# Mutants of an antibody Fv designed against Dynactin subunit 1

Target, Dynactin subunit 1: MSLQLGSRVEVTGKNVLGTVAYLGNTSFAVGKWVGIILDEPKGKNNGLVNGKQYFECDENCGLFVKQNQLTLIDESGNRIDLSSLETSTPASKLVTPKAGSRLSR

Starting Fv, numbered sequentially along each chain: VH: QVQLVQSGSELKKPGASVKVSCKASGYTSTSYWMHWVRQAPGQGLEWMGWITFGSGELTYADDFKGRFVFSLDTSVSTAYLQISSLKAEDTAVYYCARFISPKFKKGYWGQGTLVTVSS VL: DIVMTQSPLSLPVTPGEPASISCKSSQSLDEEDDPSQYLAWYLQKPGQSPQLLIYWISYRASGVPDRFSGSGSGTDFTLKISRVEAEDVGVYYCKQHNDGVAFGQGTKLEIK

This is the structural model for those sequences.
Amino acid sequence: MSLQLGSRVEVTGKNVLGTVAYLGNTSFAVGKWVGIILDEPKGKNNGLVNGKQYFECDENCGLFVKQNQLTLIDESGNRIDLSSLETSTPASKLVTPKAGSRLSR
Amino acid sequence: QVQLVQSGSELKKPGASVKVSCKASGYTSTSYWMHWVRQAPGQGLEWMGWITFGSGELTYADDFKGRFVFSLDTSVSTAYLQISSLKAEDTAVYYCARFISPKFKKGYWGQGTLVTVSS
Amino acid sequence: DIVMTQSPLSLPVTPGEPASISCKSSQSLDEEDDPSQYLAWYLQKPGQSPQLLIYWISYRASGVPDRFSGSGSGTDFTLKISRVEAEDVGVYYCKQHNDGVAFGQGTKLEIK
């Protein structure tokens, strides 16, 4: 079971549900990130970070986390703890800074 | 209930200016994204750019860098599109939109504002 | 810039029959560093504003009947209507939001 756009998740330590709106590298930090639109304004952004649009949401509803900080809620309502999947694929950990040739949502 | 309500139609002469308003209601947040989209008579949809109420950051699509200006009045949750030096080819319906709210599984579009530029 | 190309541009359909609309992007929306694909479909009924049908390839917007479905990946995307009804008449647009925003040219669906 893996994350995709639209996955429903719970963020560890925030007691809040959200929806995955971004999966990939970012320009602000190393590694793969998961961008979440939270159901409540318990996040840190609106999807625009340092001039790059990763997704769109209301202010303080956006949050970037690592996959292992999430619990996946599947279509049947089952909870799948992703903290045990720290790196589900042994891909390169180096983040190549990718200058914004695109604006994402 | 979220709504985007735009100002009424405008009839202008070439060389004039117009300012289209788009008022958002039904939000508890004062910070959100707003897109502008143009549709010339009988034509398809054309993205013009976006502005965000949070920081006031904006971008224009390449074809709309110049005579087209986005602005905001956050105290009344209203976005504006101003077009200066109007030309006949600016005749179109102008929409404001919030494309996607995944929480509500909805997009929101204003009703459109027809701007007619005719001598 | 990513150009979205729809086909067909005109789609006459007998009521009750299926319909399929293709949308092709000039660049892949599935990139190694940014694999998220922000592909949406809209319907503009005569005299109305566009309305969201499908977002993020395959998610139906609220109130959209399940006879509408979206699929695809990379450069090739499809909107399907399993059984066309009279209320489905209008112009269908795909839209990408991976790099700026671009709409397809539109597909006019008509009852024949």
């Amino acid at each position: 079971m893996s994350l995709q756009l639209g996955s429903r998740v719970e963020v560890t330590g925030k007691n809040v549900l959200g929806t995955v709106a971004y999966l990939g590298n970012t320009s602000f930090a190393v590694g793969k990130w998961v961008g979440i639109i939270l159901d409540e304004p318990k996040g840190k952004n609106n999807g625009l970070v340092n001039g790059k649009q990763y997704f769109e949401c209301d202010e303080n509803c956006g949050l970037f986390v690592k996959q292992n900080q999430l619990t996946l809620i599947d279509e049947s309502g089952n909870r799948i703890d992703l903290s045990s999947l720290e790196t589900s694929t042994p891909a390169s950990k180096l983040v190549t800074p990718k200058a914004g040739s695109r604006l994402s949502r | 209930q979220v709504q985007l309500v735009q100002s009424g139609s405008e009839l202008k002469k070439p060389g004039a200016s117009v300012k289209v308003s788009c008022k958002a209601s039904g939000y508890t947040s004062t910070s959100y994204w707003m897109h502008w989209v143009r549709q010339a008579p009988g034509q398809g949809l054309e993205w013009m750019g976006w502005i965000t109420f949070g920081s006031g950051e904006l971008t224009y699509a390449d074809d709309f860098k110049g005579r087209f200006v986005f602005s905001l009045d956050t105290s009344v949750s209203t976005a504006y599109l101003q077009i200066s030096s109007l030309k006949a080819e600016d005749t179109a319906v102008y929409y404001c939109a919030r494309f996607i709210s995944p929480k509500f599984k909805k997009g929101y579009w204003g009703q459109g504002t027809l701007v007619t530029v005719s001598s | 810039d990513i150009v979205m190309t729809q086909s067909p541009l005109s789609l006459p359909v007998t009521p009750g029959e299926p319909a399929s609309i293709s949308c092709k992007s000039s660049q892949s929306l599935d990139e190694e560093d940014d694999p998220s694909q922000y592909l949406a479909w809209y319907l503009q009924k005569p005299g109305q504003s566009p309305q969201l049908l499908i977002y993020w390839i395959s998610y139906r917007a609220s109130g959209v009947p399940d006879r509408f479905s979206g699929s695809g990946s990379g450069t090739d995307f499809t909107l399907k209507i399993s059984r066309v009804e009279a209320e489905d008449v209008g112009v269908y647009y795909c839209k990408q939001h991976n790099d700026g925003v671009a709409f397809g040219q539109g597909t006019k669906l008509e009852i024949k």

All structures and binding outcomes below were computed, and none was measured.

1. Light Ser36Val/His97Asn was predicted to bind far worse than the starting sequence. In CDR-L1, Ser36 had hydrogen-bonded to the backbone of target Leu23. Valine, which lacks a hydroxyl, made only packing contacts with target Leu5, Tyr22 and Leu23. In CDR-L3, Asn97 lost the histidine's bond to target Gln53 and only grazed Glu56. The pose shifted, and light Glu32 and Asp33 lost their bonds to target Lys32 and Asn25. The mutations' separate effects were unresolved.

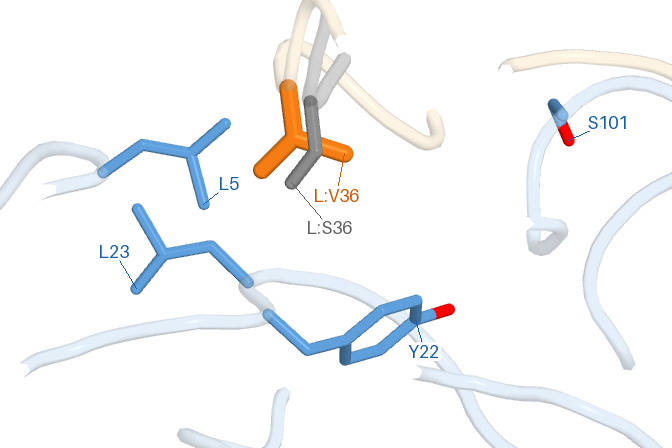
Light Ser36Val with target Leu5, Tyr22 and Leu23, showing the old side chain in gray, the new in orange and target residues in blue. Here and below, any dashes link polar atoms that lie close in one sampled model; the discussion ignores those that don't recur across predictions.

2. Heavy Trp50Phe/Arg98Gly with light Asp33Gly came out far behind in the prediction. No reliable pose emerged, so the new contacts were unknown. In the parent sequence, heavy Trp50 lay against target Leu48, heavy Arg98 formed a salt bridge with target Asp58, and light Asp33 bonded to target Asn25. Removing the charge pair was a plausible cause, but was not tested alone.

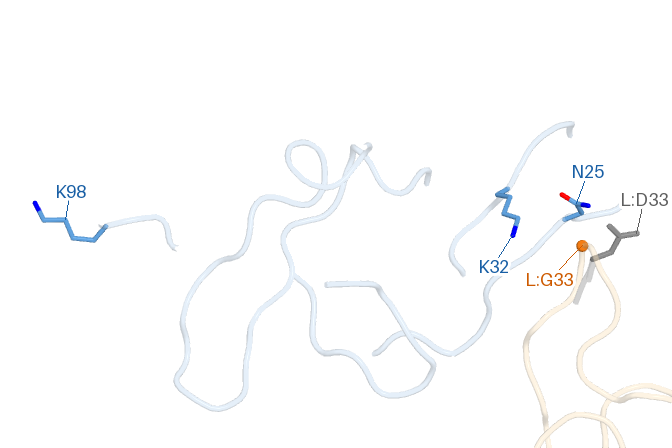
Light Asp33Gly with target Asn25, Lys32 and Lys98.

3. With light Tyr38Phe/Tyr59Asn, predicted affinity fell sharply. Phe38 kept a ring against target Leu5 but lacked the hydroxyl that had reached the backbone of target Ala21 and Tyr54. In CDR-L2, Tyr59 had covered target Leu5 and Gly6 and bonded to the Leu5 backbone, whereas the shorter asparagine scarcely reached them. Weakening neighbouring contacts together may have loosened the light chain's hold.

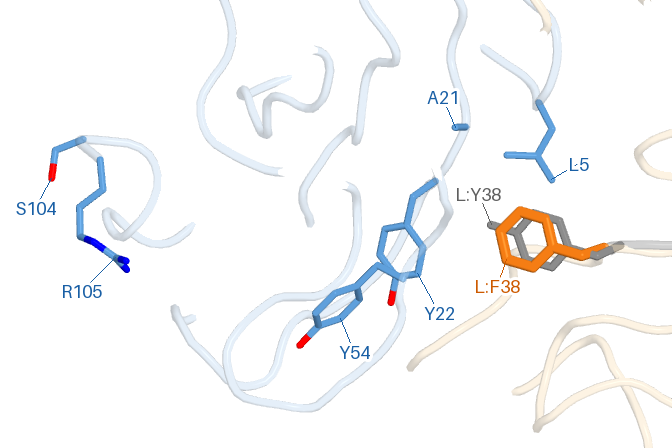
Light Tyr38Phe with target Leu5, Ala21, Tyr22 and Tyr54.

4. Predicted binding was much weaker for heavy Trp50Lys with light Glu32Tyr. The complex could not be modelled with confidence. A flexible, charged lysine seemed a poor substitute for the ring against target Leu48. Light Glu32 had made a backbone hydrogen bond to target Lys32, which tyrosine could in principle retain. Either mutation could have been responsible.

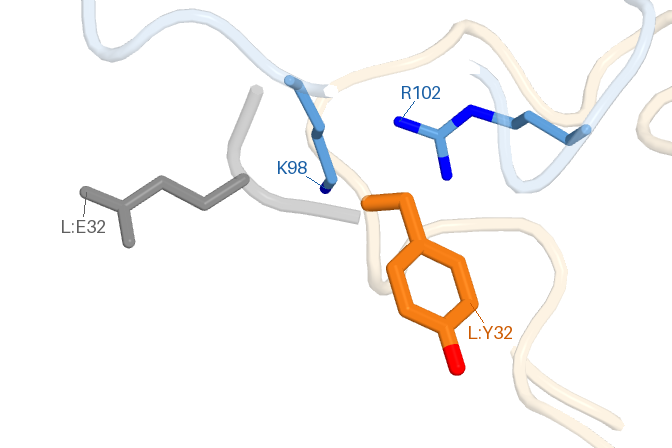
Light Glu32Tyr, laid onto the parent pose, with target Lys98 and Arg102.

5. Light His97Ser left predicted binding about the same, and the parent sequence was retained. Serine gave up the histidine's contacts with target Gln53 and Glu56, while light Asp34 and Pro35 lost some packing. Heavy Trp50 gained a hydrogen bond to target Gln53, which may have compensated. The histidine thus appeared dispensable, casting more suspicion on light Ser36Val in mutant 1.

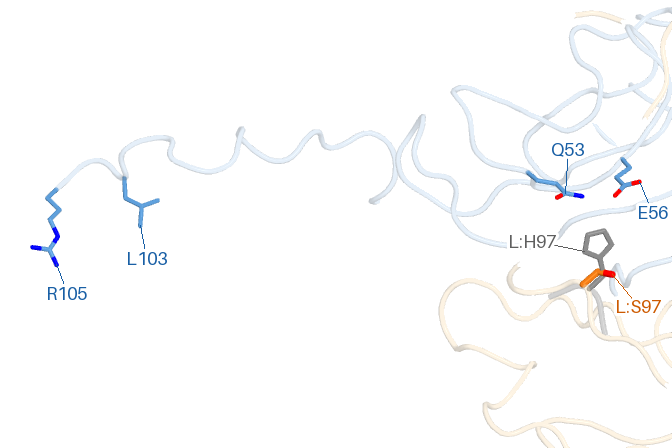
Light His97Ser with target Gln53 and Glu56.

6. The modelled interaction got weaker with heavy Ser29Pro. This CDR-H1 serine had rested against target Asp58, but proline only brushed Glu56 and Cys57 in a shifted pose. Heavy Thr30 and Ser31 found new partners, while Ser31 lost packing with target Glu59 and heavy Trp33 lost its hold on target Asn46. Proline's constrained backbone probably rearranged the loop.

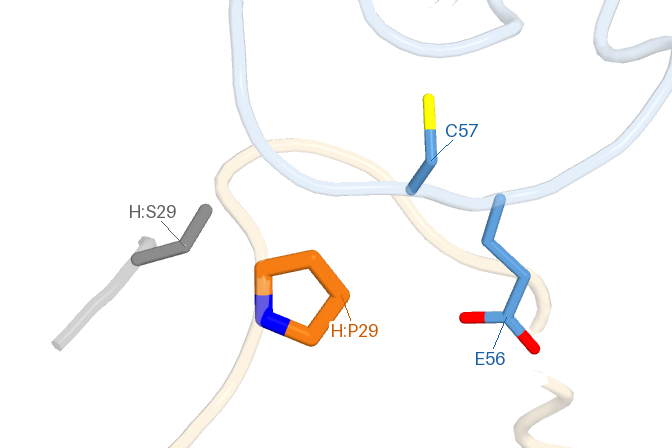
Heavy Ser29Pro with target Glu56 and Cys57, the parent binder laid onto the new pose.

7. Heavy Pro102Leu with light Ser36Phe was predicted to bind far worse. No dependable pose was obtained. In CDR-H3, Pro102 had sat against target Ile37 and may also have stiffened the loop. Phenylalanine at light 36 added bulk and removed the hydroxyl that bonded to the target Leu23 backbone. Either change could have disrupted the fit.

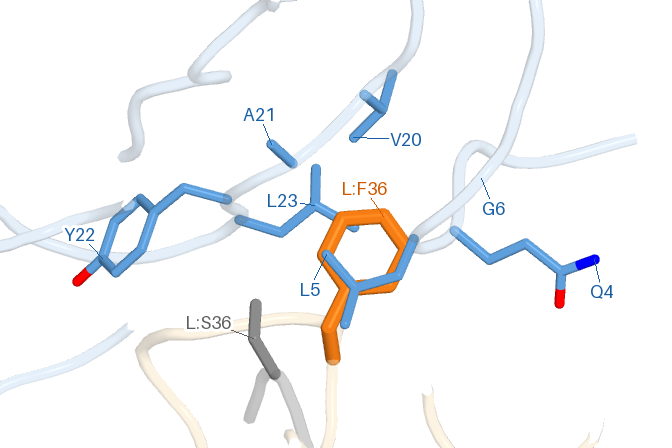
Light Ser36Phe, laid onto the parent pose, with target Leu5, Ala21, Tyr22 and Leu23.

8. Predicted affinity rose with light Asp34Ser, which became the parent sequence. Aspartate had packed against and hydrogen-bonded to target Tyr22, whereas serine only skimmed Tyr22, Leu23 and Gly24. The pose shifted, costing light Asp33 a bond to target Asn25 and light Tyr38 its bond to target Tyr54. These contacts did not explain the gain. Removing a charge from the acidic run at light 31–34 may have eased repulsion within the loop.

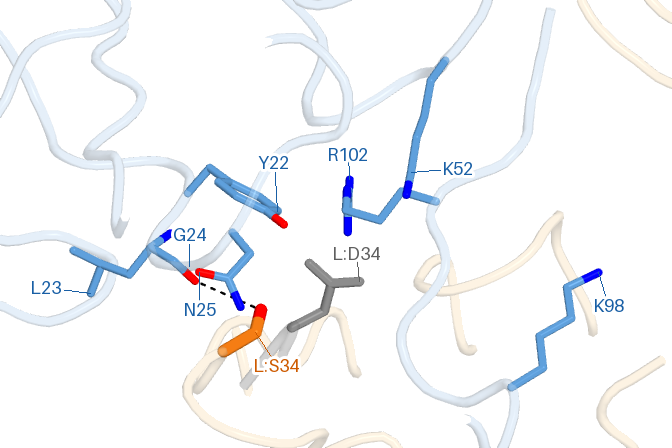
Light Asp34Ser with target Tyr22, Leu23, Gly24 and Asn25.

9. Heavy Ser29Phe with light Glu31Ser/Tyr59Thr came out behind the new parent sequence in the prediction. Heavy Phe29 lost the serine's contact with target Asp58, and light Thr59 lost the tyrosine's contacts with target Leu5 and Gly6. Light 31 made no lasting contact before or after. The pose moved, and heavy Trp33 lost a bond to the target Cys57 backbone. No single mutation could be blamed.

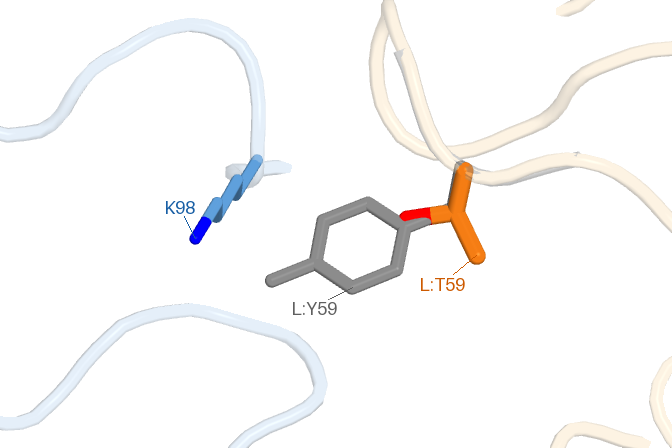
Light Tyr59Thr with target Lys98, the parent binder laid onto the new pose.

10. For light Ser34Leu, predicted binding was weaker. Leucine settled against target Gly24, which serine had only skimmed, and the pose shifted. The added packing therefore brought no net benefit. Serine had now fared better than both aspartate and leucine, suggesting that this position suited a small, uncharged side chain.

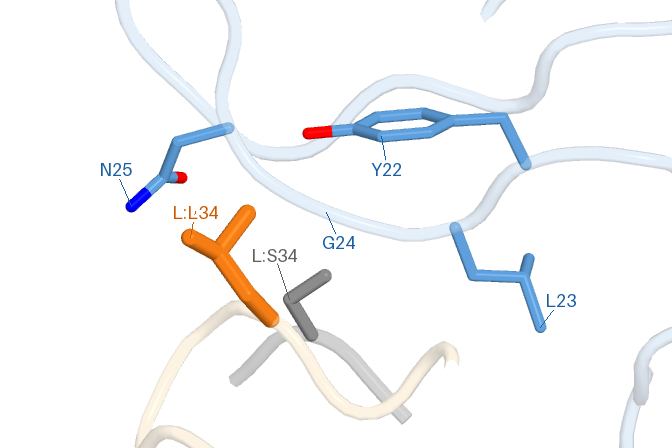
Light Ser34Leu with target Tyr22, Leu23, Gly24 and Asn25.

11. Heavy Lys103Arg with light Tyr59Leu was predicted to bind better, and both mutations were carried forward. In CDR-H3, arginine kept lysine's bond to the target Asp39 backbone and also lay against that residue, plausibly helped by its broad, positively charged end. Light Leu59 lost the tyrosine's hydrogen bond and made only glancing contact with target Leu5 and Gly6. As the pose shifted, heavy Pro102 replaced light Trp56 against target Thr19. Neither mutation could be credited alone, but the tyrosine was evidently replaceable.

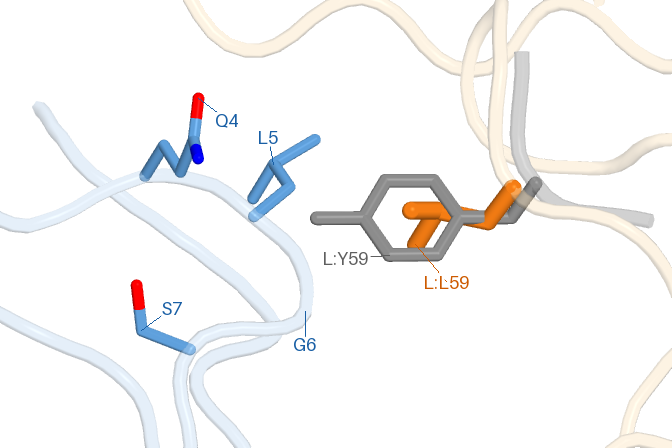
Light Tyr59Leu with target Gln4, Leu5, Gly6 and Ser7.

12. Light Ser36Leu made the modelled interaction far weaker. Leucine lost both the bond to the target Leu23 backbone and the contact with Leu5, lying against Tyr22 instead. Extra packing by light Trp56 and His97 in the shifted pose did not compensate. This single mutation suggested that the site needed a small hydrogen-bond partner, consistent with mutants 1 and 7.

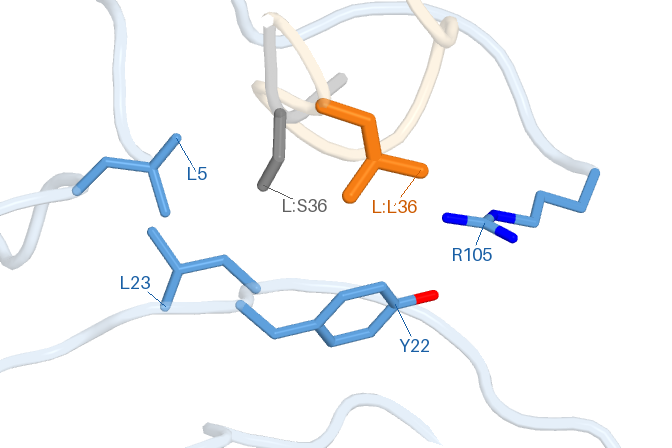
Light Ser36Leu with target Leu5, Tyr22 and Leu23.

13. Predicted binding was essentially unchanged for heavy Ser31Gly/Trp33Phe with light Tyr38Phe, and the mutations were not kept. Heavy Gly31 preserved the main-chain bond to target Glu59, which needed no side chain. Heavy Phe33 still touched target Asn46 and Glu56, but lost the tryptophan's backbone bonds and its reach to Leu48 and Gln53. Light Phe38 lost its hydrogen bonds and moved against target Tyr54 and Phe55. In the altered pose, heavy Ser29 gained a bond to target Asp58, although the contacts did not fully explain why so many losses were tolerated.

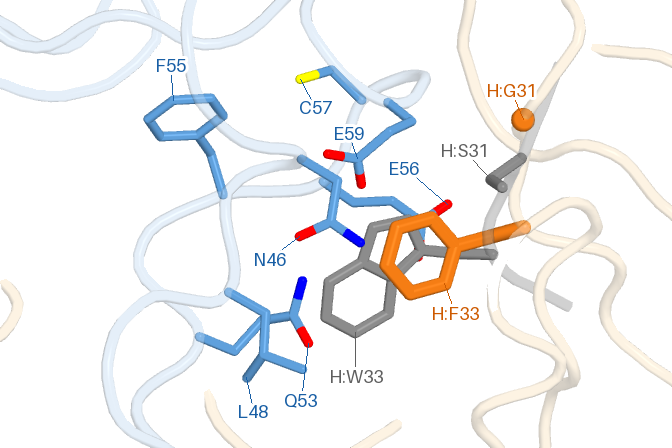
Heavy Trp33Phe and Ser31Gly with target Asn46, Leu48, Gln53, Glu56 and Glu59.

14. Light Asp33Gly/Pro35Glu/Gln37Ile came out ahead in the prediction and became the parent sequence. Gly33 kept the main-chain bond to target Asn25 while shedding the aspartate's other contacts. Pro35 had only brushed target Leu23 and Gly24. Glutamate, which has the backbone NH that proline lacks, formed a main-chain bond with Leu23, packed against it and made a salt bridge with target Lys32. Position 37 stayed at the fringe of target Leu5. The pose shifted, and light Ser36 gained packing with target Tyr22. Glu35 offered the likeliest explanation, though it was not tested alone.

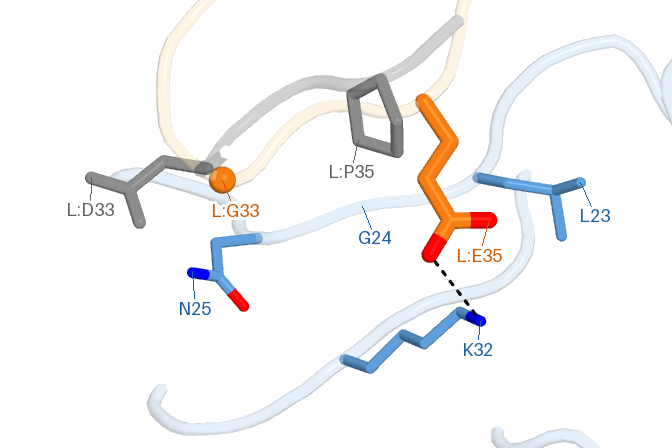
Light Pro35Glu and Asp33Gly with target Leu23, Gly24, Asn25 and Lys32.

15. With heavy Trp33Tyr and light Ser36Val, predicted affinity fell, and the parent sequence was retained. Heavy Tyr33 kept the bond to the target Asn46 backbone and added one to Gln53, but lost the Cys57 backbone bond and the Leu48 contact. Light Val36 again packed without bonding to target Leu23. Mutant 12 made the valine a likely contributor, leaving the tyrosine's effect uncertain.

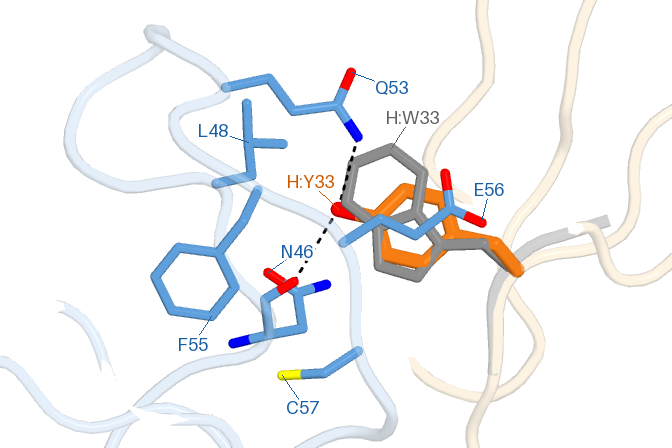
Heavy Trp33Tyr with target Asn46, Leu48, Gln53, Glu56 and Cys57.

The best design was mutant 14, which carried heavy Lys103Arg and light Asp33Gly/Asp34Ser/Pro35Glu/Gln37Ile/Tyr59Leu. It was predicted to bind far better than the starting Fv, with a confidently modelled interface.

Final sequence: VH: QVQLVQSGSELKKPGASVKVSCKASGYTSTSYWMHWVRQAPGQGLEWMGWITFGSGELTYADDFKGRFVFSLDTSVSTAYLQISSLKAEDTAVYYCARFISPRFKKGYWGQGTLVTVSS VL: DIVMTQSPLSLPVTPGEPASISCKSSQSLDEEGSESIYLAWYLQKPGQSPQLLIYWISLRASGVPDRFSGSGSGTDFTLKISRVEAEDVGVYYCKQHNDGVAFGQGTKLEIK

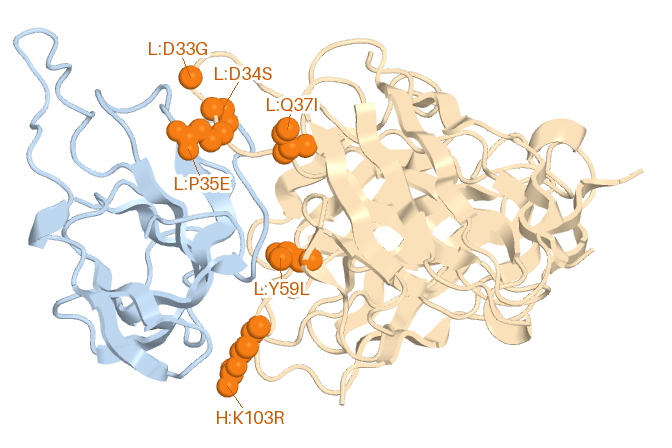
The final complex, with the target in pale blue, the binder in pale orange and side chains that differ from the start as orange spheres.

On the light chain, the predictions favored a CDR-L1 that bonded to the target backbone at Leu23 and Asn25. Serine at 36 was the clearest preference, since every mutant with a hydrophobic replacement was predicted to bind worse. A small, uncharged residue suited 34. Glycine at 33 and glutamate at 35, the latter facing target Lys32, were favored as part of a combination. Aromatic Tyr38 and Trp56 covered the patch around target Leu5 and Ala21, while Tyr59 and His97 were replaceable.

On the heavy chain, the favored design placed positive charges at 98 and 103 against target Asp58 and Asp39, His35 against Glu56, and Pro102 against Thr19 and Ile37. Trp33 spanned target Asn46, Leu48, Gln53, Glu56 and Cys57, though phenylalanine was tolerated in one combination. The predictions argued against proline at heavy 29 and hydrophobic bulk at light 34 or 36. Replacing heavy Trp50, Arg98 or Pro102 also appeared risky, but those mutations were only tested alongside others.